# Tuning a minibinder against a Hyphomicrobium cupin

The binder covers a patch of strands and loops on a cupin domain-containing protein from Hyphomicrobium sp., a surface where hydrophobic side chains lie among acidic ones.

Target sequence: MNIHDVSTLLDAMPVAHVTPDMSEGDAIDCMRVLGTFQGCLMGLVHFHGQTGWERHAGGDEMLFILEGETELTQLTPDGEIQKTARKGDVVQIPAGVWHSQRTLSPVKLMFLTVSEGSEGRATRPTGP

Starting binder, 67 residues: MEDSPFSWKFRLAFSKPLRKLREKGLSEEEAKEELKKVMRKYSLSSDASDVLDKIAEKMVEDFYKNN

Co-folded model of the target and the binder:
Amino acid sequence: MNIHDVSTLLDAMPVAHVTPDMSEGDAIDCMRVLGTFQGCLMGLVHFHGQTGWERHAGGDEMLFILEGETELTQLTPDGEIQKTARKGDVVQIPAGVWHSQRTLSPVKLMFLTVSEGSEGRATRPTGP
Amino acid sequence: MEDSPFSWKFRLAFSKPLRKLREKGLSEEEAKEELKKVMRKYSLSSDASDVLDKIAEKMVEDFYKNN
């Protein structure tokens, strides 16, 4: 049985300033892996900025927003959906769906992410 | 490179360590072993080790293929 004090861990983690191409400096201390859960990696990240695009064919992704606000963009066949998540929100992102984040303030979040079948792009993906 | 087989979180955390290993002149196989050690350092639980090892190997393979 493992118990994680995520508030204390996140408070000790510096903020990473992210761009879609991830050309930033040393951000290794801005992420922590807590373990696994039902085939997902369970971890923490503290960041501010615009992520690139990603999708996870291996399963749904969950984000729990512990601090800050983030605008999530999800691609659909007909365009895109944008929604803002904030402290206390849980975000569920379906498997295989392209998505990105633009933070409105620095974000501390916990993630459950399947690494198998993950893909990333610096620019908006084209095609279905 | 615009395309990546990894979550942005792993690129954020480990791209710079990976570049440093290549700059030291490590072979692909040596870099895999070293990146595994780096990733394990940032895991609070040993139950993730197998998944992280696979991610480390794939990151090194991708980096060395594209350089």

All structures and binding changes described here come from computation, and none has been measured. Each round mutates the baseline, the best binder so far, and is compared with it.

## Round 1: W8V/F10V

Under W8V/F10V, interaction with the target is predicted to be strongly disfavoured. In the binder's first helix, Trp8 packs against target Met22, Val45, Phe47, Thr51 and Glu54, while Val8 keeps only Glu54. Val10 hardly reaches target Met31 and Leu41. Shrinking both aromatics this far probably leaves too much surface uncovered.

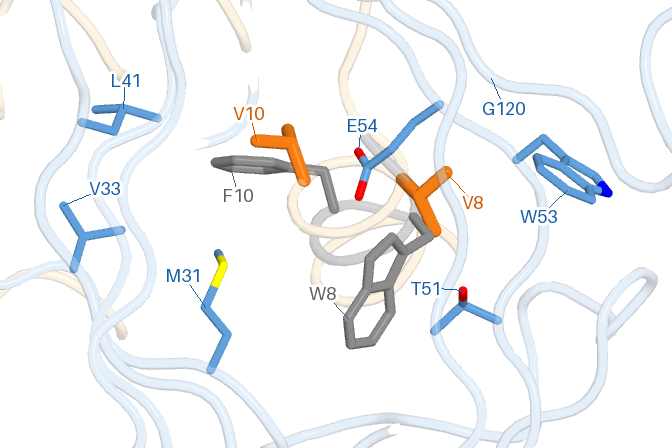
W8V/F10V near target Met31, Leu41 and Glu54, with old side chains grey, new ones orange and target residues blue. In every panel, a dashed line is a polar contact in that particular model; only those that persist from model to model count as bonds in the text.

## Round 2: D3V/S4A

In a word, the prediction for D3V/S4A is better. In the binder's opening loop, Val3 trades a salt bridge with target Arg121 for packing on Glu119. Ala4 keeps the backbone hydrogen bond to target Gly120, and binder Phe10 gains contact with target Val33. The added packing may outweigh the lost charge pair. Both mutations enter the baseline.

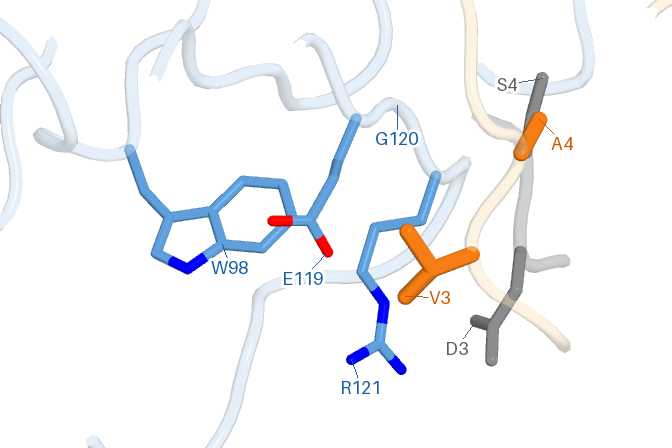
D3V/S4A beside target Glu119, Gly120 and Arg121.

## Round 3: K9R/F10I

Variant K9R/F10I gives a predicted affinity loss. Arg9 preserves the salt bridges to target Glu54 and Glu61 and adds contacts with Val45 and Thr113. Ile10, however, loses target Val33 and only grazes Met31 and Leu41. The missing ring is a plausible cause, though the two mutations are not separated.

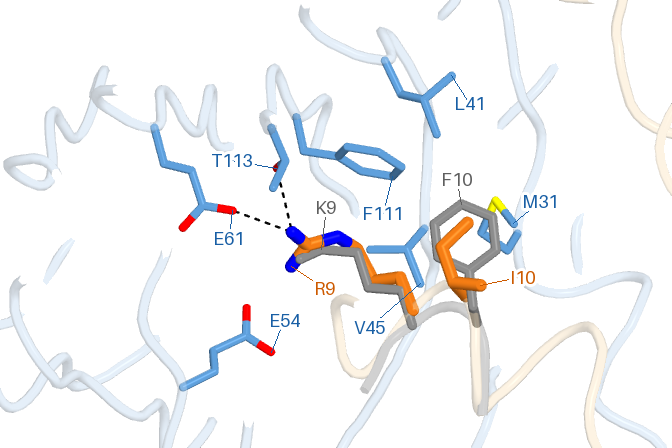
K9R/F10I with target Met31, Leu41, Glu54 and Glu61.

## Round 4: K9S/L52W

Introducing K9S/L52W sharply decreases predicted affinity. Short, neutral Ser9 gives up the salt bridges to target Glu54 and Glu61 and the packing on Phe111. In the binder's third helix, Trp52 simply contacts target Val33, as leucine does. Leaving the two acids without their positive partner is probably costly.

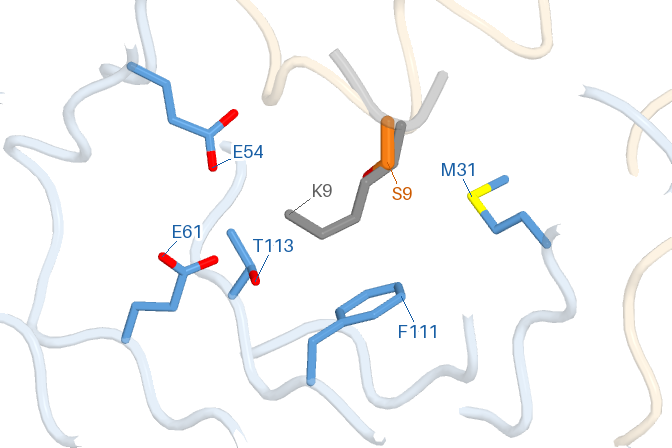
K9S near target Glu54, Glu61 and Phe111.

## Round 5: D47E/A48L

If you make D47E/A48L, predicted binding goes down. Asp47, in the binder's third helix, hydrogen-bonds to target Thr36, whereas the longer Glu47 finds no stable partner. Leu48 adds target Val33 to its Gly35 contact, but binder Leu44 loses its packing on target Leu9 and Arg32. Either mutation could be responsible.

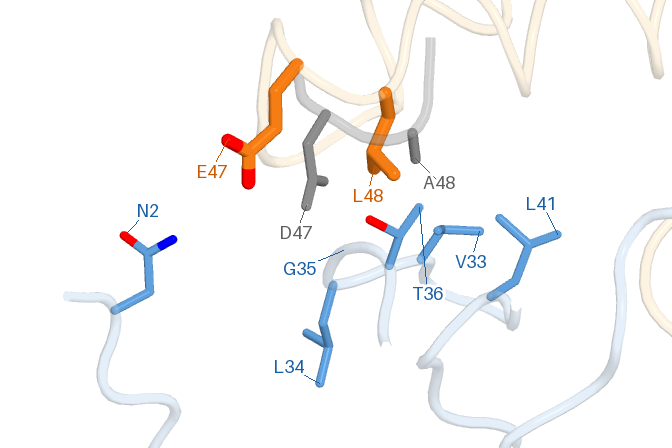
D47E/A48L beside target Val33, Gly35 and Thr36.

## Round 6: F10Y

In summary, F10Y is a predicted setback. Binder Tyr10 still packs on target Met31 and Leu41 but loses Val33. Its hydroxyl gains no hydrogen bond to the target, suggesting that this greasy patch suits a plain phenyl ring.

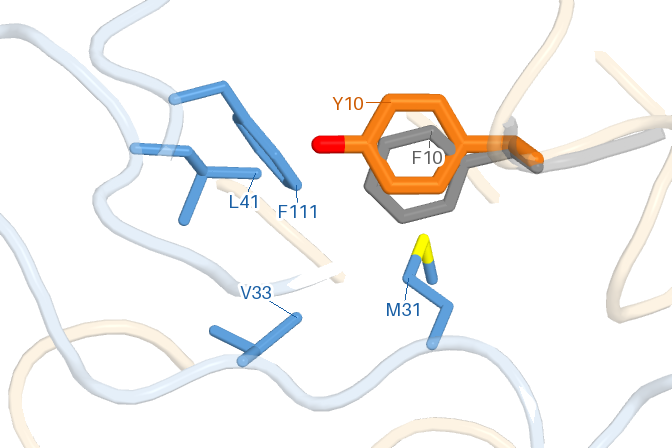
F10Y among target Met31, Val33 and Leu41.

## Round 7: Y42R

Under Y42R, interaction with the target is predicted to be favoured. In the binder's second helix, Arg42 retains tyrosine's packing on target Ile28, hydrogen-bonds to that residue's backbone and forms a salt bridge with Asp29. These additions apparently outweigh any repulsion from nearby target Arg32. Y42R joins the baseline.

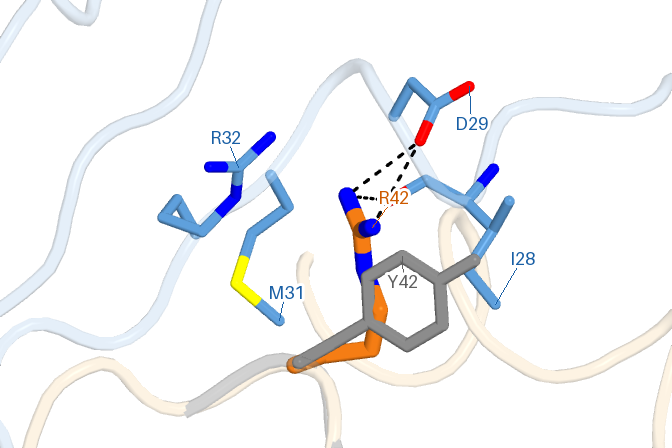
Y42R with target Ile28, Asp29 and Arg32.

## Round 8: F6L/L12Y/S45A

The short verdict on F6L/L12Y/S45A is much worse predicted binding. Binder positions 6 and 45, both in loops, only brush the target before and after. In the first helix, Tyr12 gains hydrogen bonds to target Thr19 and Asp21 but loses leucine's packing on Ala16 and Ala27. New polar contacts may be poor compensation for that fit, although the other mutations could contribute.

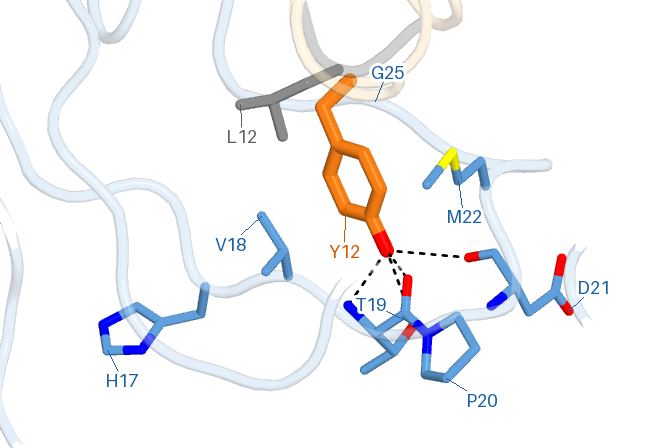
L12Y near target Val18, Thr19, Asp21 and Met22.

## Round 9: M1E/W8L/F14Y

Variant M1E/W8L/F14Y yields a predicted affinity gain. At the binder's N-terminus, Glu1 forms a salt bridge with target Arg121, which methionine scarcely reaches. Leu8 sheds much of tryptophan's packing but keeps target Met22 and adds Gly52 and Gly120. Tyr14 keeps target Ile28 and loses Met31.

Binder Phe6, Lys9 and Leu12 also gain hydrogen bonds, so the helix and its preceding loop may settle more closely. No single mutation can take the credit, and all three enter the baseline.

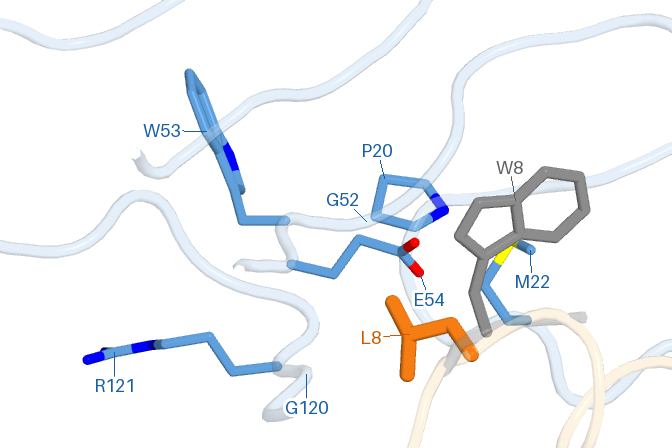
W8L with target Met22, Gly52, Glu54 and Gly120.

## Round 10: K16R/V51I

Introducing K16R/V51I leaves predicted affinity about unchanged. Like the residues they replace, Arg16 in the first helix pairs with target Asp26, and Ile51 in the third packs on target Leu41. Similar chemistry seems to do the same job, and the baseline stays as it is.

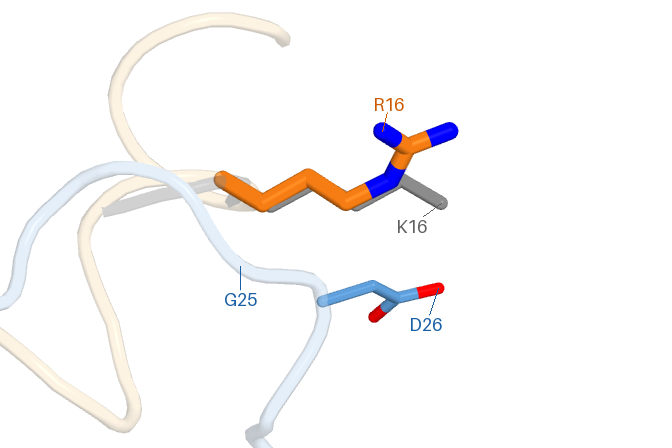
K16R beside target Gly25 and Asp26.

## Round 11: A48N/L52F

If you make A48N/L52F, predicted binding falls steeply. In the baseline, binder Ala48 rests on target Gly35 and Leu52 on target Val33. The variant cannot be placed reliably on the target, so its contacts are unknown. Crowding by the larger side chains is one possible explanation.

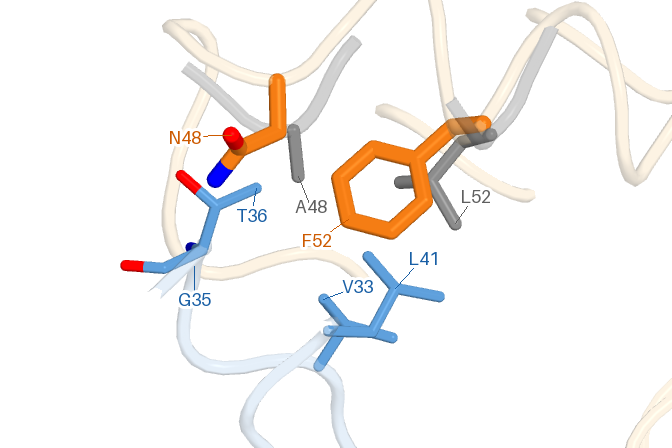
A48N/L52F laid onto the earlier design's pose, near target Val33 and Gly35.

## Round 12: R11K/L12W/R42Y

Overall, R11K/L12W/R42Y is a predicted setback. Lys11 loosens the first helix's contact with target Met22. Trp12 reaches target Val45, Phe47 and Thr51 but leaves Ala16. Tyr42 forfeits the salt bridge to target Asp29, reversing round 7, so the loss cannot be assigned to tryptophan alone.

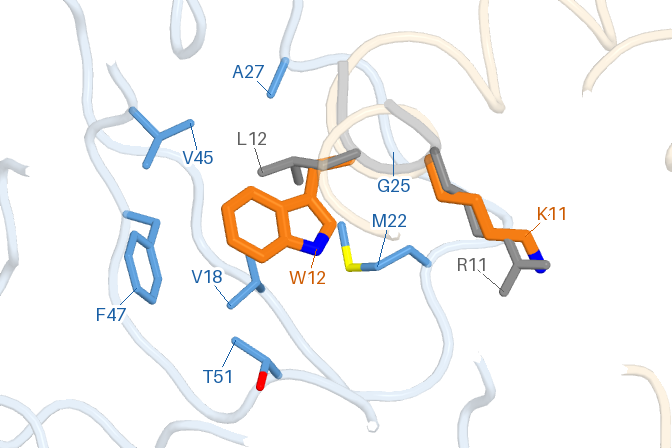
R11K/L12W with target Met22, Val45, Phe47 and Thr51.

## Round 13: L8I/K9P/L44E

Under L8I/K9P/L44E, interaction is predicted to be heavily disfavoured. Ile8 exchanges packing on target Gly52 and Gly120 for Thr51 and Glu54. In a binder loop, Glu44 keeps leucine's contacts and adds a salt bridge to target Arg32. Pro9 loses the bonds to target Glu54, Glu61 and Thr113 and may distort the helix, making it the likeliest culprit.

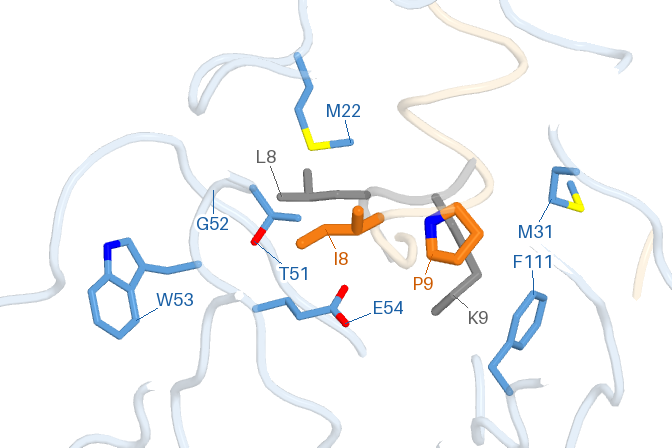
L8I/K9P near target Met22, Glu54 and Phe111.

## Round 14: A48L

The one-word forecast for A48L is worse. Leu48 again reaches target Val33, while binder Leu44 loses its backbone hydrogen bond to that residue and its packing on target Leu9. Extra bulk over target Gly35 probably displaces the neighbouring binder loop, which could also explain round 5.

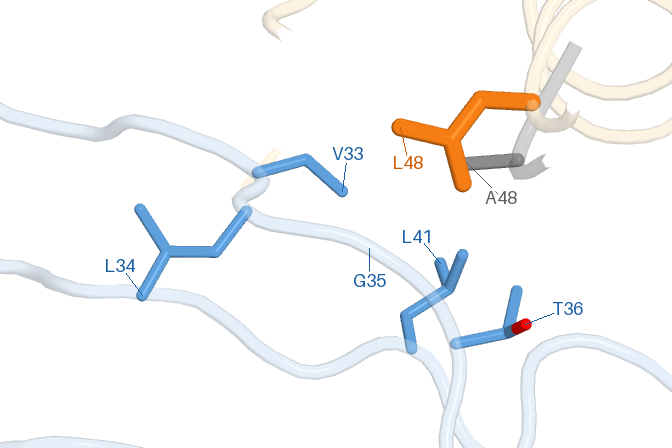
A48L against target Val33, Leu34 and Gly35.

## Round 15: L12Q

Variant L12Q brings a predicted affinity loss. Binder Gln12 keeps packing on target Val18 and Met22 but loses Ala16, Ala27 and the backbone hydrogen bond to Met22. A polar amide appears ill suited to this hydrophobic site.

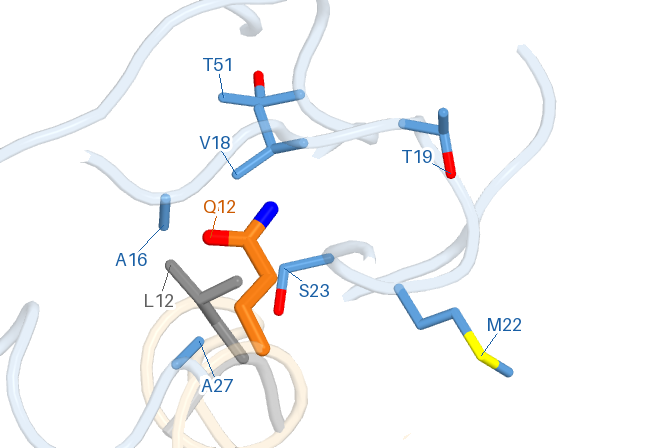
L12Q among target Ala16, Val18, Met22 and Ala27.

## Round 16: L12M

Introducing L12M has little effect on predicted affinity. Binder Met12 retains target Ala16, Val18 and Met22, trading Ala27 for Cys30 and Val45. A flexible nonpolar chain seems to fill the site about as well as leucine, which stays in the baseline.

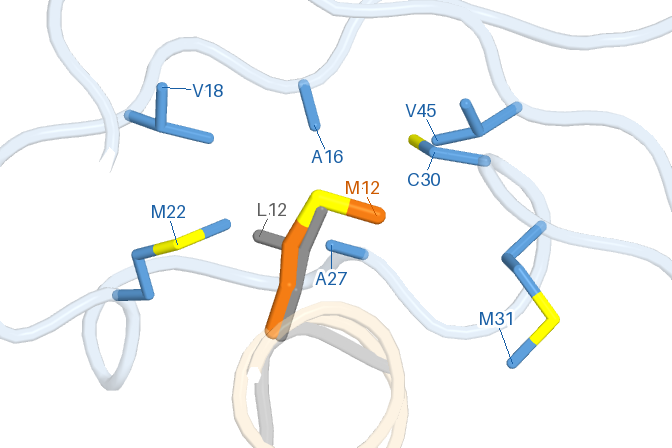
L12M with target Ala16, Val18, Met22, Cys30 and Val45.

## Round 17: R42W

If you make R42W, predicted binding drops. Binder Trp42 packs on target Ile28, Asp29 and Arg32, but lacks the salt bridge to Asp29 and the hydrogen bond to the Ile28 backbone. As with tyrosine, aromatic packing seems unable to replace arginine's polar interactions.

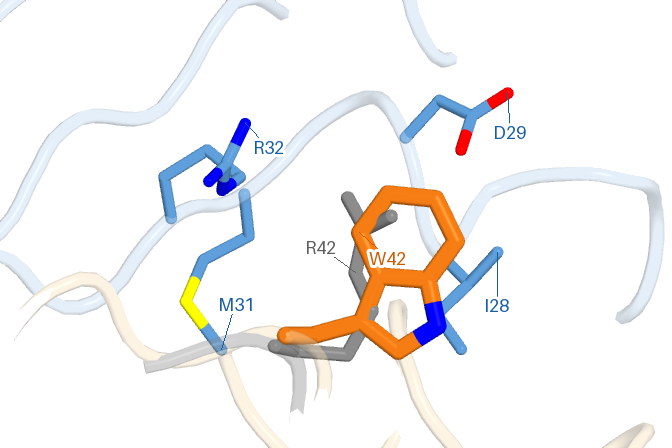
R42W beside target Ile28, Asp29 and Arg32.

## The final binder

The best design is the round 9 baseline, carrying M1E/D3V/S4A/W8L/F14Y/Y42R. It is predicted to bind far better than the starting binder, and its interface is modelled with confidence.

Final sequence: EEVAPFSLKFRLAYSKPLRKLREKGLSEEEAKEELKKVMRKRSLSSDASDVLDKIAEKMVEDFYKNN

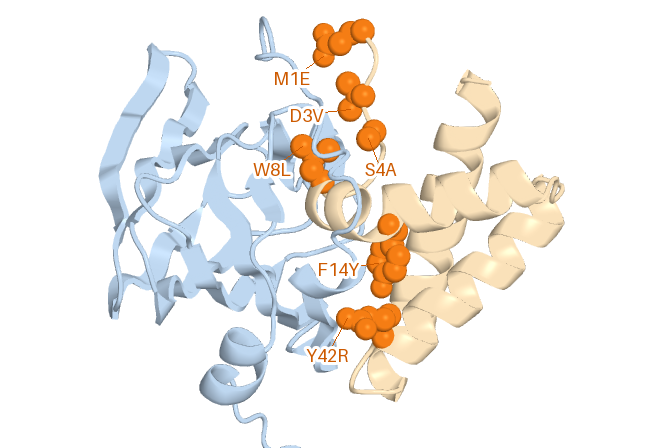
The final complex, with the target pale blue, the binder pale orange and side chains that differ from the start as orange spheres.

## What this target wants

The predictions favour positive charges facing the target's acids: binder Lys9 at Glu54 and Glu61, Arg42 at Asp29, and lysine or arginine at position 16 beside Asp26. The evidence is clearest for Arg42, which outperforms both aromatics tried.

For packing, they favour binder Phe10 against target Met31, Val33 and Leu41, leucine or methionine at position 12 against target Ala16, Val18 and Met22, and a small Ala48 over target Gly35. Binder Glu1, Val3, Ala4, Leu8 and Tyr14 are supported only in combination. Binder Leu44, Asp47 and Leu52 seem worth keeping, though none is tested alone.

The predictions discourage added polarity at binder positions 10 and 12, bulk at 48 and, less certainly, losing the charge at 9. A larger side chain that touches more of the target may still cost its neighbours their contacts.